The target is endoribonuclease YbeY from Mycoplasmopsis pulmonis, a member of a family that processes ribosomal RNA. The binder, a nanobody, sits on a site made of β-strands, neighbouring helices and loops, with several aromatic side chains.

Target sequence: MNIINITNKSNFRFMYKKEFLKIMDIIQEKFNFKKRISVDLLITDNKEVRENNLLYRNVDKETDVLSFPFGDPDFFDHLDFIPLGSIIISHEKIVAQALEFNHSKKREFCYLFTHSLLHLLGYDHKEEDEEKIMNQYTKEIVEKLNIYR

Starting nanobody: QVQLVESGGGLVQPGGSLRLSCAASGFPVGKFTMTWVRQAPGKGPEWIATITMLGTPLYDDSTKGRFTISRDNAKNTLYLQMTSLKPEDTALYYCAKPKDPGPIPRSLDDYYRGPGTQVTVSS

The two are predicted to dock like this:
């Protein structure tokens, strides 16, 4: 069983843990991980995400998600699973984006979570080819869960 | 300046308990991933436990159930509660903070760490 450790610091009723675990299962299979994978996830608001963006990235702006890979597997050689990283999500930004793009909240949360997992695996949207691959994988994974527009 | 100072080590009998402390200054301990590492003479460093920036504890299987990592953000202090200690737990224990939140540290040179606190488990 893959592992997701969720902390919700907001009043938002987060109801997508099962979908997030299914996304992790798909990622584990797609990338041929032999061990369980884990992430930790903070669900919070625009204010805290902005504060964290400033603290960690020196960027004083809101964003929908921040992700922090744990890095080289040698760093965690003593673990029997693969900790991928930490993800911080603004529920306010995601809900606003769902309305703006005419998507369900479930679809928007799952899309951004999938994108964040790919980022934790080392896909970097700084290069055009990697961004296209990330977007294609994200779309395929979300569609595999029958989560459409 | 980032400083880490470990304490709470000592001589203890097998089966005993110790609580190690790591007093941090220059950064908020509750906002960064923090790790306990131990090193026995003539051996490489061994990662024991991590508490992530989000507060999630991660443990090595060999110490799981015996060791507990925690933090007190008001005191800016990291802890390692050790129980059921064994002679093979004898080592210099230190806490570590990654130098940057960016990609992948490759060596202990990528960490701030203190001088460590000696734990000796012997009859």
């Amino acid at each position: 069983m893959n592992i997701i450790n969720i902390t919700n610091k907001s009043n938002f009723r987060f109801m997508y843990k099962k979908e997030f675990l299914k996304i992790m299962d798909i990622i584990q299979e797609k990338f041929n991980f032999k061990k369980r994978i884990s992430v930790d996830l903070l669900i919070t608001d625009n204010k805290e995400v902005r504060e964290n963006n400033l603290l960690y990235r020196n960027v004083d702006k809101e964003t929908d998600v921040l992700s922090f890979p744990f890095g080289d597997p040698d760093f965690f050689d003593h673990l029997d699973f693969i900790p991928l990283g930490s993800i911080i999500i603004s529920h306010e930004k995601i809900v606003a984006q769902a309305l703006e793009f005419n998507h369900s909240k479930k679809r928007e949360f799952c899309y951004l979570f999938t994108h964040s997992l790919l980022h934790l695996l080392g896909y970097d949207h700084k290069e055009e080819d990697e961004e296209k691959i990330m977007n294609q994988y994200t779309k395929e994974i979300v569609e595999k869960l029958n989560i459409y527009r | 300046q980032v400083q880490l100072v470990e304490s709470g080590g000592g001589l203890v009998q097998p089966g005993g308990s110790l609580r190690l402390s790591c007093a941090a200054s220059g950064f908020p301990v509750g906002k960064f991933t923090m790790t306990w590492v131990r090193q026995a003479p003539g051996k490489g460093p061994e990662w024991i436990a991590t508490i992530t920036m989000l507060g999630t504890p991660l443990y090595d299987d060999s110490t799981k159930g015996r060791f507990t990592i925690s933090r007190d953000n008001a005191k800016n202090t990291l802890y390692l509660q050790m129980t059921s200690l064994k002679p093979e737990d004898t080592a210099l224990y230190y806490c570590a903070k990654p130098k940057d939140p960016g990609p992948i540290p490759r060596s202990l040179d990528d960490y701030y760490r203190g001088p460590g606190t000696q734990v000796t488990v012997s009859s």

Numbering runs sequentially along each chain, without an antibody scheme. All structures and binding outcomes here are predicted, not measured.

## Variant 1

Problem: Binder Gly30 has no steady partner, Ile104 rests on target Asp72, and Arg106 grazes it. What do G30S, I104P and R106S do?

Solution: Predicted binding is about the same, so the starting design remains the current lead. Pro104 meets target Pro69 and Gly71, while the serines contribute little contact, much like their predecessors.

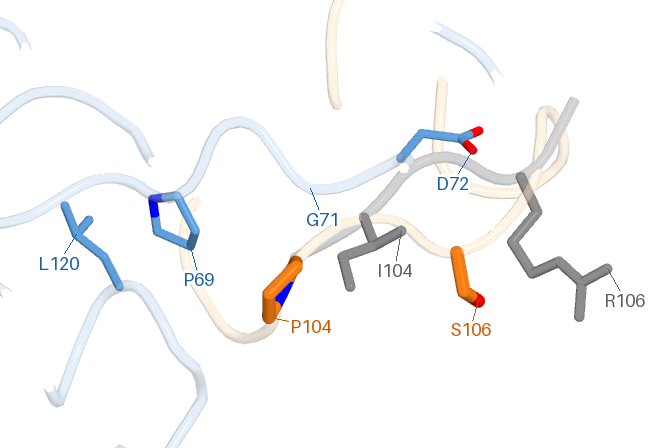
I104P and R106S near target Pro69, Gly71 and Asp72, with old side chains gray, new ones orange and target residues blue. These views use one predicted model apiece and draw its polar contacts as dashes; some don't hold up in repeat predictions, and the text doesn't count them.

## Variant 2

Problem: Binder Met53 touches target Tyr56, Phe68 and Ser86, Gly102 lacks a partner, and Ile104 meets Asp72. How do M53L, G102M and I104R fare?

Solution: This variant is predicted to bind far more tightly and becomes the current lead. Leu53 keeps target Phe68 and Ser86, Met102 covers Tyr56, Arg57 and Phe68, and Arg104 hydrogen-bonds to the backbone of Phe70, Gly71 and Leu120. Methionine plausibly fills space that glycine leaves empty, though no swap is tested alone.

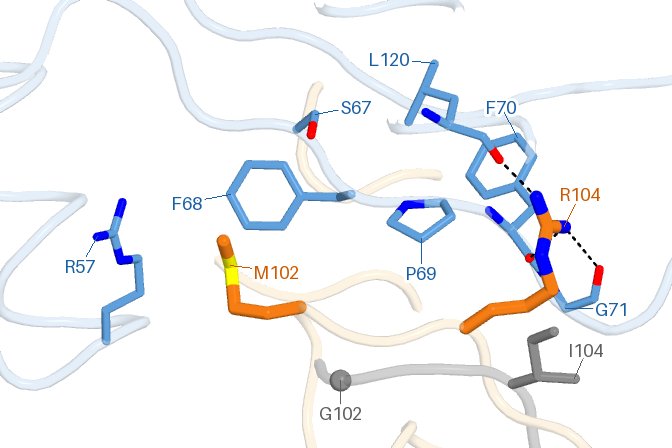
I104R and G102M near target Arg57, Phe68, Phe70 and Leu120.

## Variant 3

Problem: Binder Leu54 lies across target Asp40, Leu41, Leu42, Ser86 and Ile88, while Arg104 bonds to target backbone. What follows from L54V and R104Y?

Solution: The pair is expected to reduce affinity. The shorter valine loses target Leu41 and Ser86, and Tyr104 joins Phe70, Phe75 and Phe76 in a shifted pose. Either change could be responsible.

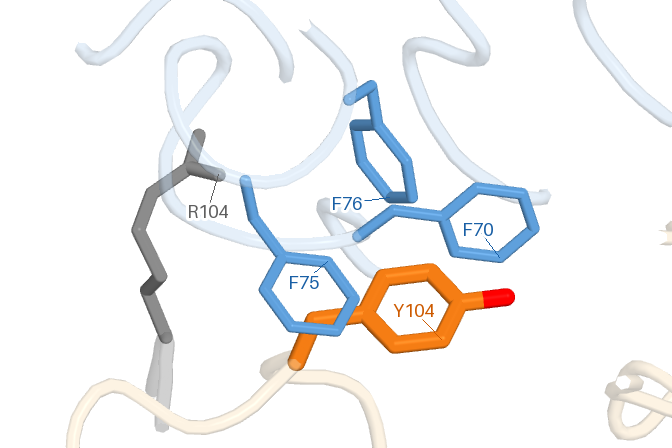
R104Y near target Phe70, Phe75 and Phe76, with the old binder overlaid on the new pose.

## Variant 4

Problem: Binder Arg104 rests on target Pro69 and Gly71, and Pro105 touches Gly71 and shares a backbone hydrogen bond with Asp72. What about R104W and P105R?

Solution: The variant is inferior by the score. Trp104 meets only target Phe70, and Arg105 loses the Asp72 bond. Added bulk or the loss of proline's rigidity may unseat this loop, CDR3.

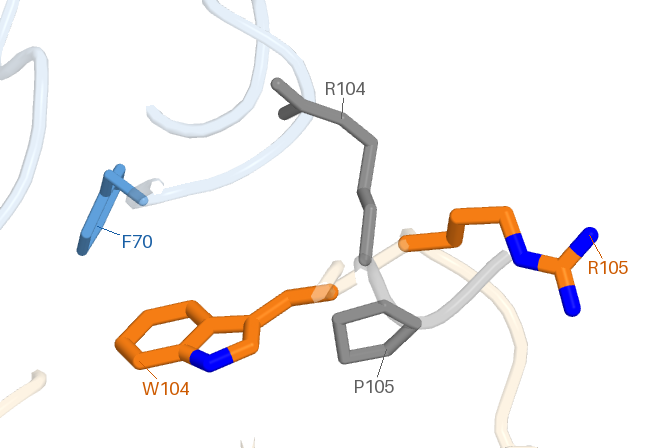
R104W and P105R near target Phe70, with the old binder overlaid on the new pose.

## Variant 5

Problem: Binder Lys31 contacts target Leu55 and Tyr56, Met102 covers Tyr56, Arg57 and Phe68, and Leu108 touches Phe75. What comes of K31R, M102G and L108I?

Solution: By the model, this variant is less likely to bind. Arg31 adds a hydrogen bond to target Asn52, but Gly102 only grazes Pro69 and Ile108 has no steady contact. Lost nonpolar packing probably outweighs the new bond.

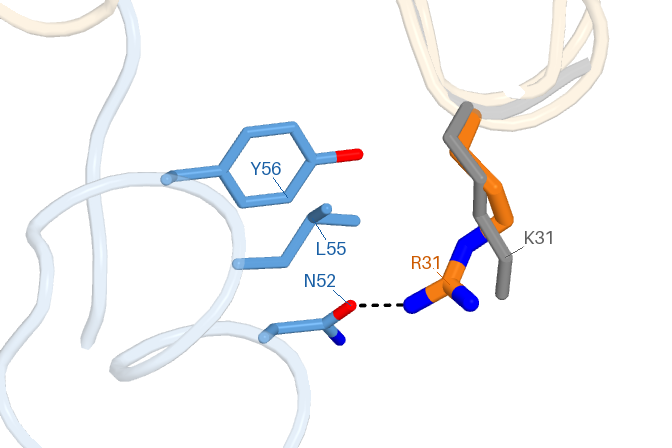
K31R near target Asn52, Leu55 and Tyr56.

## Variant 6

Problem: Binder Leu53 touches target Phe68 and Ser86, with Lys31 on Leu55 and Leu108 on Phe75. What if K31R and L108I come with L53M?

Solution: Weaker binding is predicted. Met53 adds target Tyr56 and Arg31 reaches Asn52, but Ile108 leaves Phe75 and binder Arg104 loses its Phe70 bond. The cost cannot be assigned to one swap.

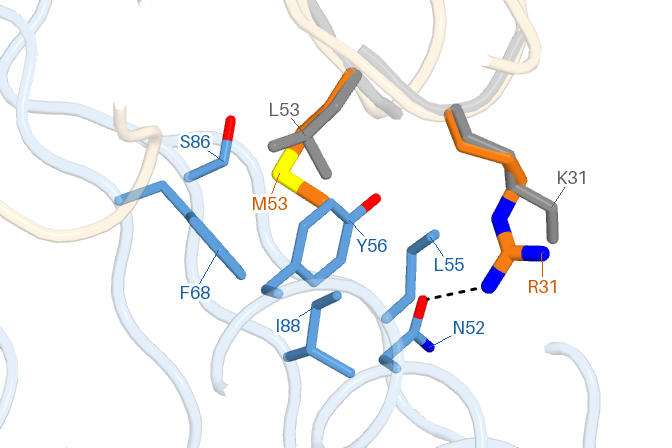
L53M and K31R near target Asn52, Tyr56, Phe68 and Ser86.

## Variant 7

Problem: Binder Thr56 hydrogen-bonds to target Asp40, and Arg104 to target backbone. How do T56N and R104A compare?

Solution: Expected affinity hardly moves, and the current lead stays. Asn56 preserves the Asp40 bond, while Ala104 touches just target Pro69. Arginine's hydrogen bonds therefore appear dispensable.

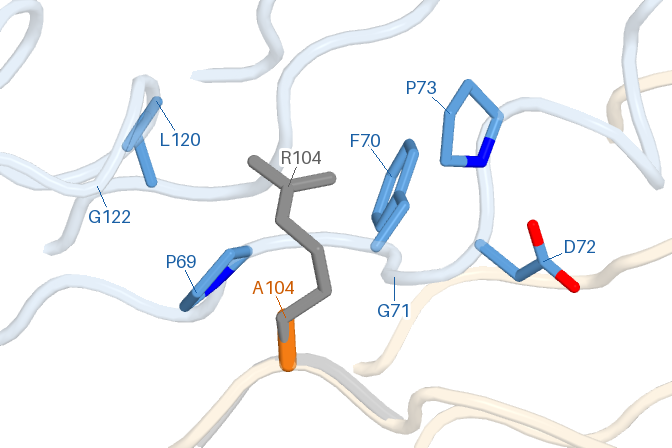
R104A near target Pro69, Phe70, Gly71 and Leu120.

## Variant 8

Problem: Binder Leu54 lies on the target's strands, Met102 covers Tyr56 and Phe68, and Tyr111 skims Gly71. What do L54R, M102E and Y111Q do?

Solution: The variant is far less likely to bind, by the model, which cannot place it reliably. There are no contacts to interpret, but burying charges on largely nonpolar patches is plausibly costly.

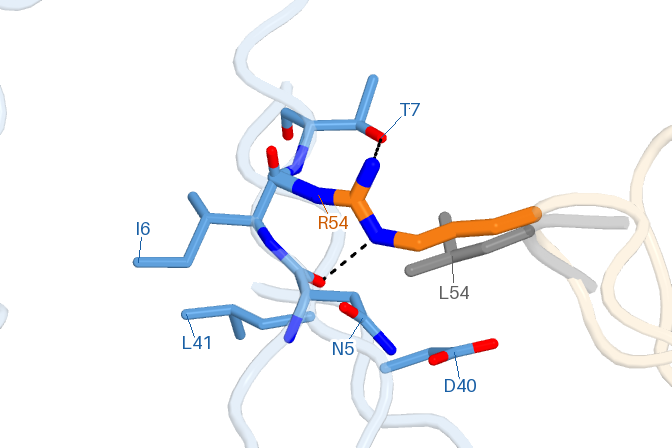
L54R near target Asn5, Asp40 and Leu41, with the old binder overlaid on the new pose.

## Variant 9

Problem: Binder Met102 sits against target Tyr56, Arg57 and Phe68, and Tyr111 brushes Gly71. What happens with M102L and Y111F?

Solution: The variant is level by the score and is not kept. Leu102 holds the same partners, and Phe111 meets target Phe75. Position 102 seems to accept either of these similarly sized hydrophobic residues.

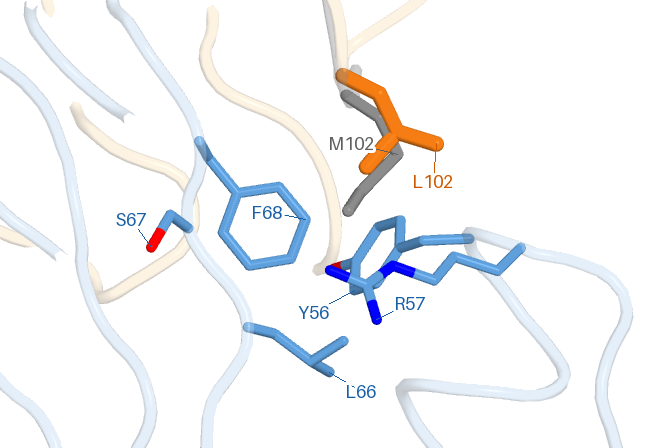
M102L near target Tyr56, Arg57 and Phe68.

## Variant 10

Problem: Binder Pro103 grazes target Pro69, while Arg104 lies on Pro69 and Gly71 and bonds to nearby backbone. How do P103I and R104I fare?

Solution: Slightly tighter binding is predicted, making this the current lead. Ile103 still only grazes Pro69, and Ile104 keeps the packing without the hydrogen bonds. The contacts do not explain the small gain.

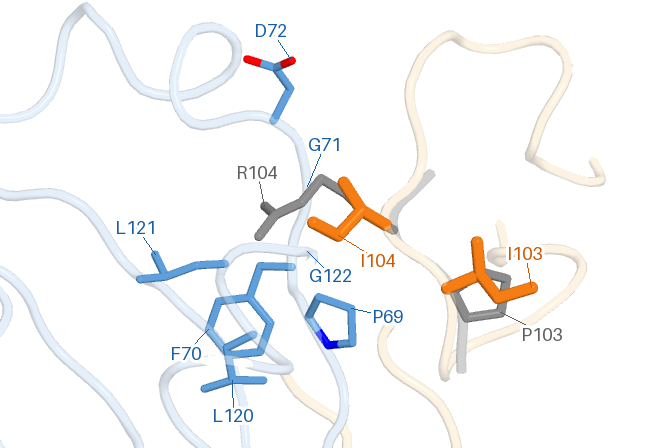
R104I and P103I near target Pro69, Gly71 and Leu120.

## Variant 11

Problem: Binder Lys31 touches target Leu55, Leu53 touches Phe68 and Ser86, and Met102 spans Tyr56, Arg57, Leu66 and Phe68. What results from K31R, L53M and M102G?

Solution: These swaps are expected to reduce affinity sharply. Arg31 gains target Asn52 and Met53 gains Tyr56, but Gly102 scarcely reaches Phe68 and Pro69. Methionine at 53 apparently cannot stand in for methionine at 102.

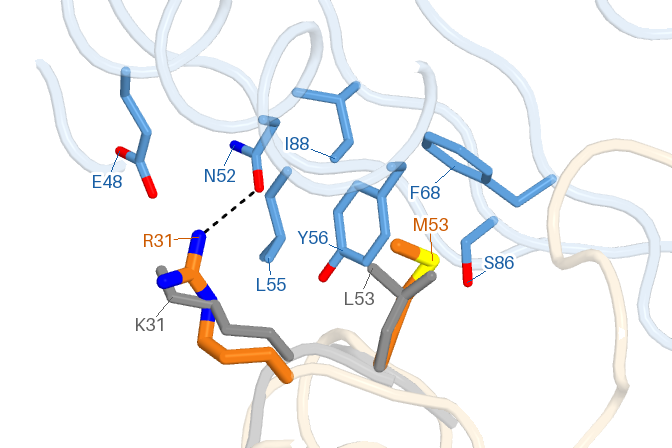
L53M and K31R near target Asn52, Leu55, Tyr56 and Phe68.

## Variant 12

Problem: Binder Lys31 contacts target Leu55 and Tyr56, and Ile104 contacts Pro69 and Gly71. What about K31R with I104R?

Solution: Predicted affinity is essentially unchanged, and the current lead stays. Arg31 bonds to target Asn52, and Arg104 to the backbone of Leu120 and Leu121. Such bonds may merely replace those made with water.

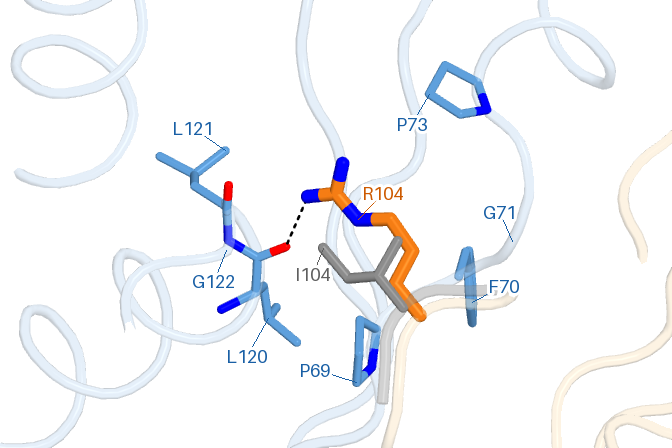
I104R near target Pro69, Gly71, Leu120 and Leu121.

## Variant 13

Problem: Binder Lys31 rests on target Leu55, and Met102 on the patch around Tyr56 and Phe68. What if K31R is paired with M102G?

Solution: This variant is predicted to bind more weakly. Arg31 again finds target Asn52, while Gly102 only brushes Ser67, Phe68 and Pro69. Since variant 12 tolerates K31R, the missing methionine is the likelier cause. Variant 11 differs only by L53M and falls further, which favors leucine at 53.

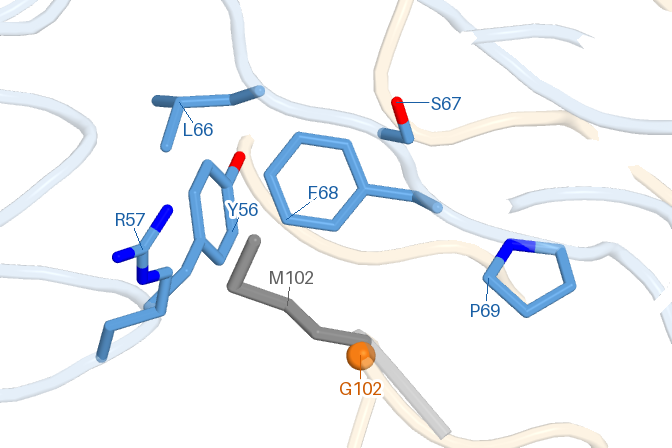
M102G near target Tyr56, Arg57, Leu66 and Phe68.

## Variant 14

Problem: Binder Leu53 meets target Phe68 and Ser86, and Arg106 skims Asp72 and Phe75. What do L53W and R106Y bring?

Solution: The result is far inferior by the score. Trp53 adds target Leu42, Ile88 and a hydrogen bond to Ser86, and Tyr106 settles on Asp72. However, binder Leu54 loses Leu41, Ser86 and Ile88, suggesting that the large indole crowds out its neighbour.

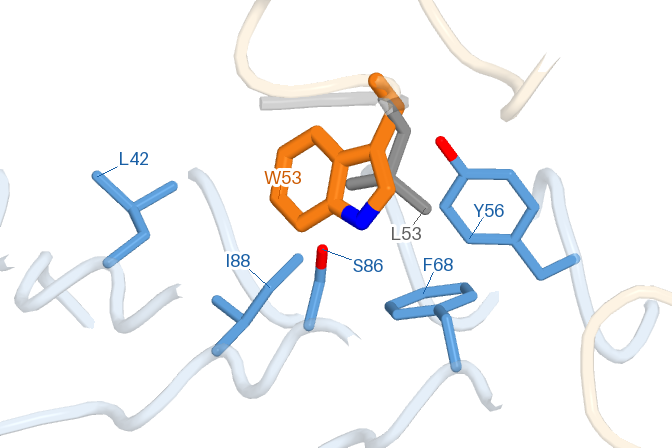
L53W near target Leu42, Phe68, Ser86 and Ile88.

## Variant 15

Problem: Binder Pro101 lightly touches target Tyr56, Phe68 and Pro69, and Ile104 sits on Pro69 and Gly71. How do P101W and I104V fare?

Solution: Much weaker binding is predicted. Trp101 covers target Tyr56, Arg57, Ser67 and Phe68, while binder Met102 loses Tyr56 and Arg57. Val104 keeps its partners and adds target Gly122, so displacement of the methionine seems the likelier cause.

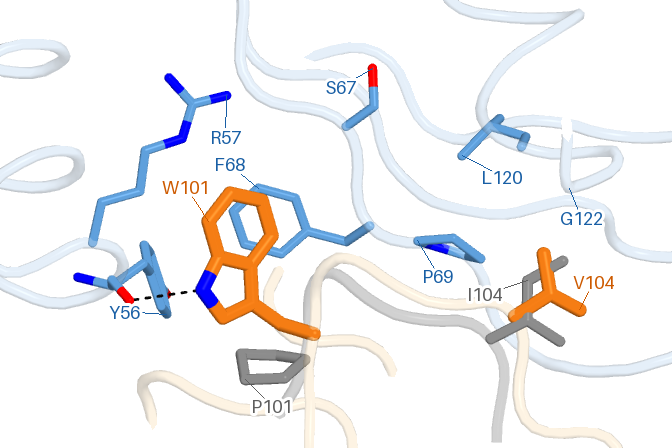
I104V and P101W near target Tyr56, Arg57, Phe68 and Pro69.

## Variant 16

Problem: Binder Thr52 bonds to target Asp40 and touches Phe70, Pro101 grazes Tyr56, and Pro105 lies on Gly71. What follows from T52H, P101F and P105M?

Solution: A large drop in affinity is expected. His52 bonds to target Asp40 and Ser86, and Phe101 meets Tyr56 and Phe68, but Met105 leaves Gly71 and binder Leu54 loses Ser86 and Ile88. Larger side chains may again disturb the fit on the strands.

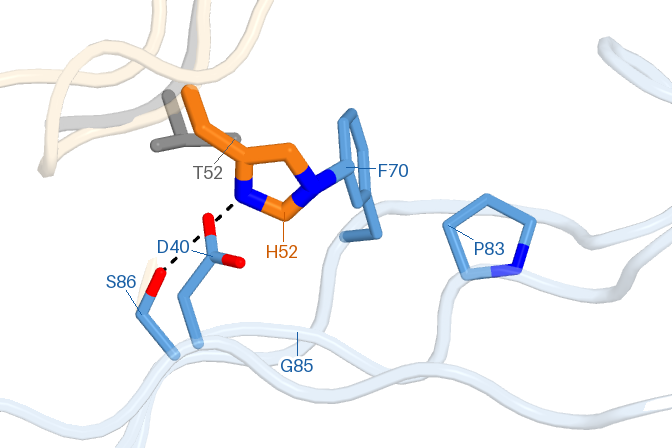
T52H near target Asp40, Phe70, Gly85 and Ser86.

## Variant 17

Problem: Binder Leu58 touches target Phe70, Phe81 and Pro83, and Ile104 touches Pro69 and Gly71. What do L58F and I104R do?

Solution: They are expected to enhance affinity, and the variant becomes the current lead. Phe58 keeps leucine's partners and adds target Phe76 and Leu79, while Arg104 retains Pro69 and Gly71. Given the neutral variant 12, the gain probably comes from the ring filling this hydrophobic patch.

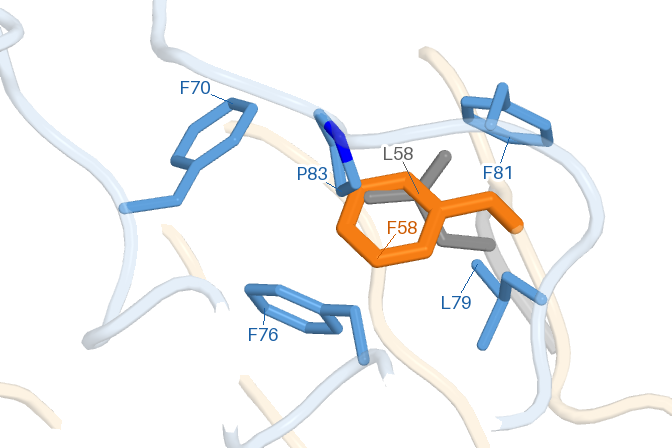
L58F near target Phe70, Phe76, Leu79, Phe81 and Pro83.

## What the target wants

Variant 17 is the best overall. It carries M53L, L58F, G102M, P103I and I104R, and is predicted to bind far more tightly than the start, with a confidently modelled interface.

Final nanobody: QVQLVESGGGLVQPGGSLRLSCAASGFPVGKFTMTWVRQAPGKGPEWIATITLLGTPFYDDSTKGRFTISRDNAKNTLYLQMTSLKPEDTALYYCAKPKDPMIRPRSLDDYYRGPGTQVTVSS

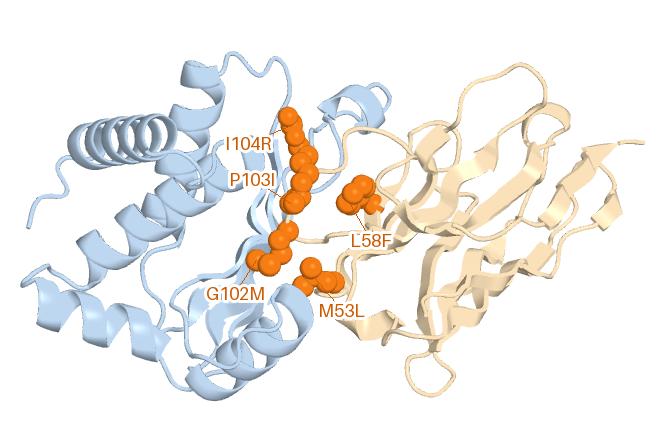
The final complex, with the target pale blue, the binder pale orange and side chains that differ from the start as orange spheres.

The predictions favor hydrophobic side chains sized to their patches. Binder position 102 suits methionine or leucine against target Tyr56, Arg57 and Phe68. Leucines at binder 53 and 54 fit the strands, and phenylalanine at 58 suits the cluster around target Phe70, Phe76 and Phe81. Small polar residues at binder 52 and 56 hydrogen-bond to target Asp40, and binder Pro105 holds against target Gly71 and Asp72. Position 104 is permissive, accepting arginine, isoleucine or alanine.

The predictions disfavor variants with glycine at binder 102, charges at 54 and 102, or aromatic rings at 52, 53, 101 or 104, although these swaps all come in combinations. Extra hydrogen bonds at 31 or 104 appear to add little, and added bulk is favored only where it leaves binder Leu54 and Met102 seated.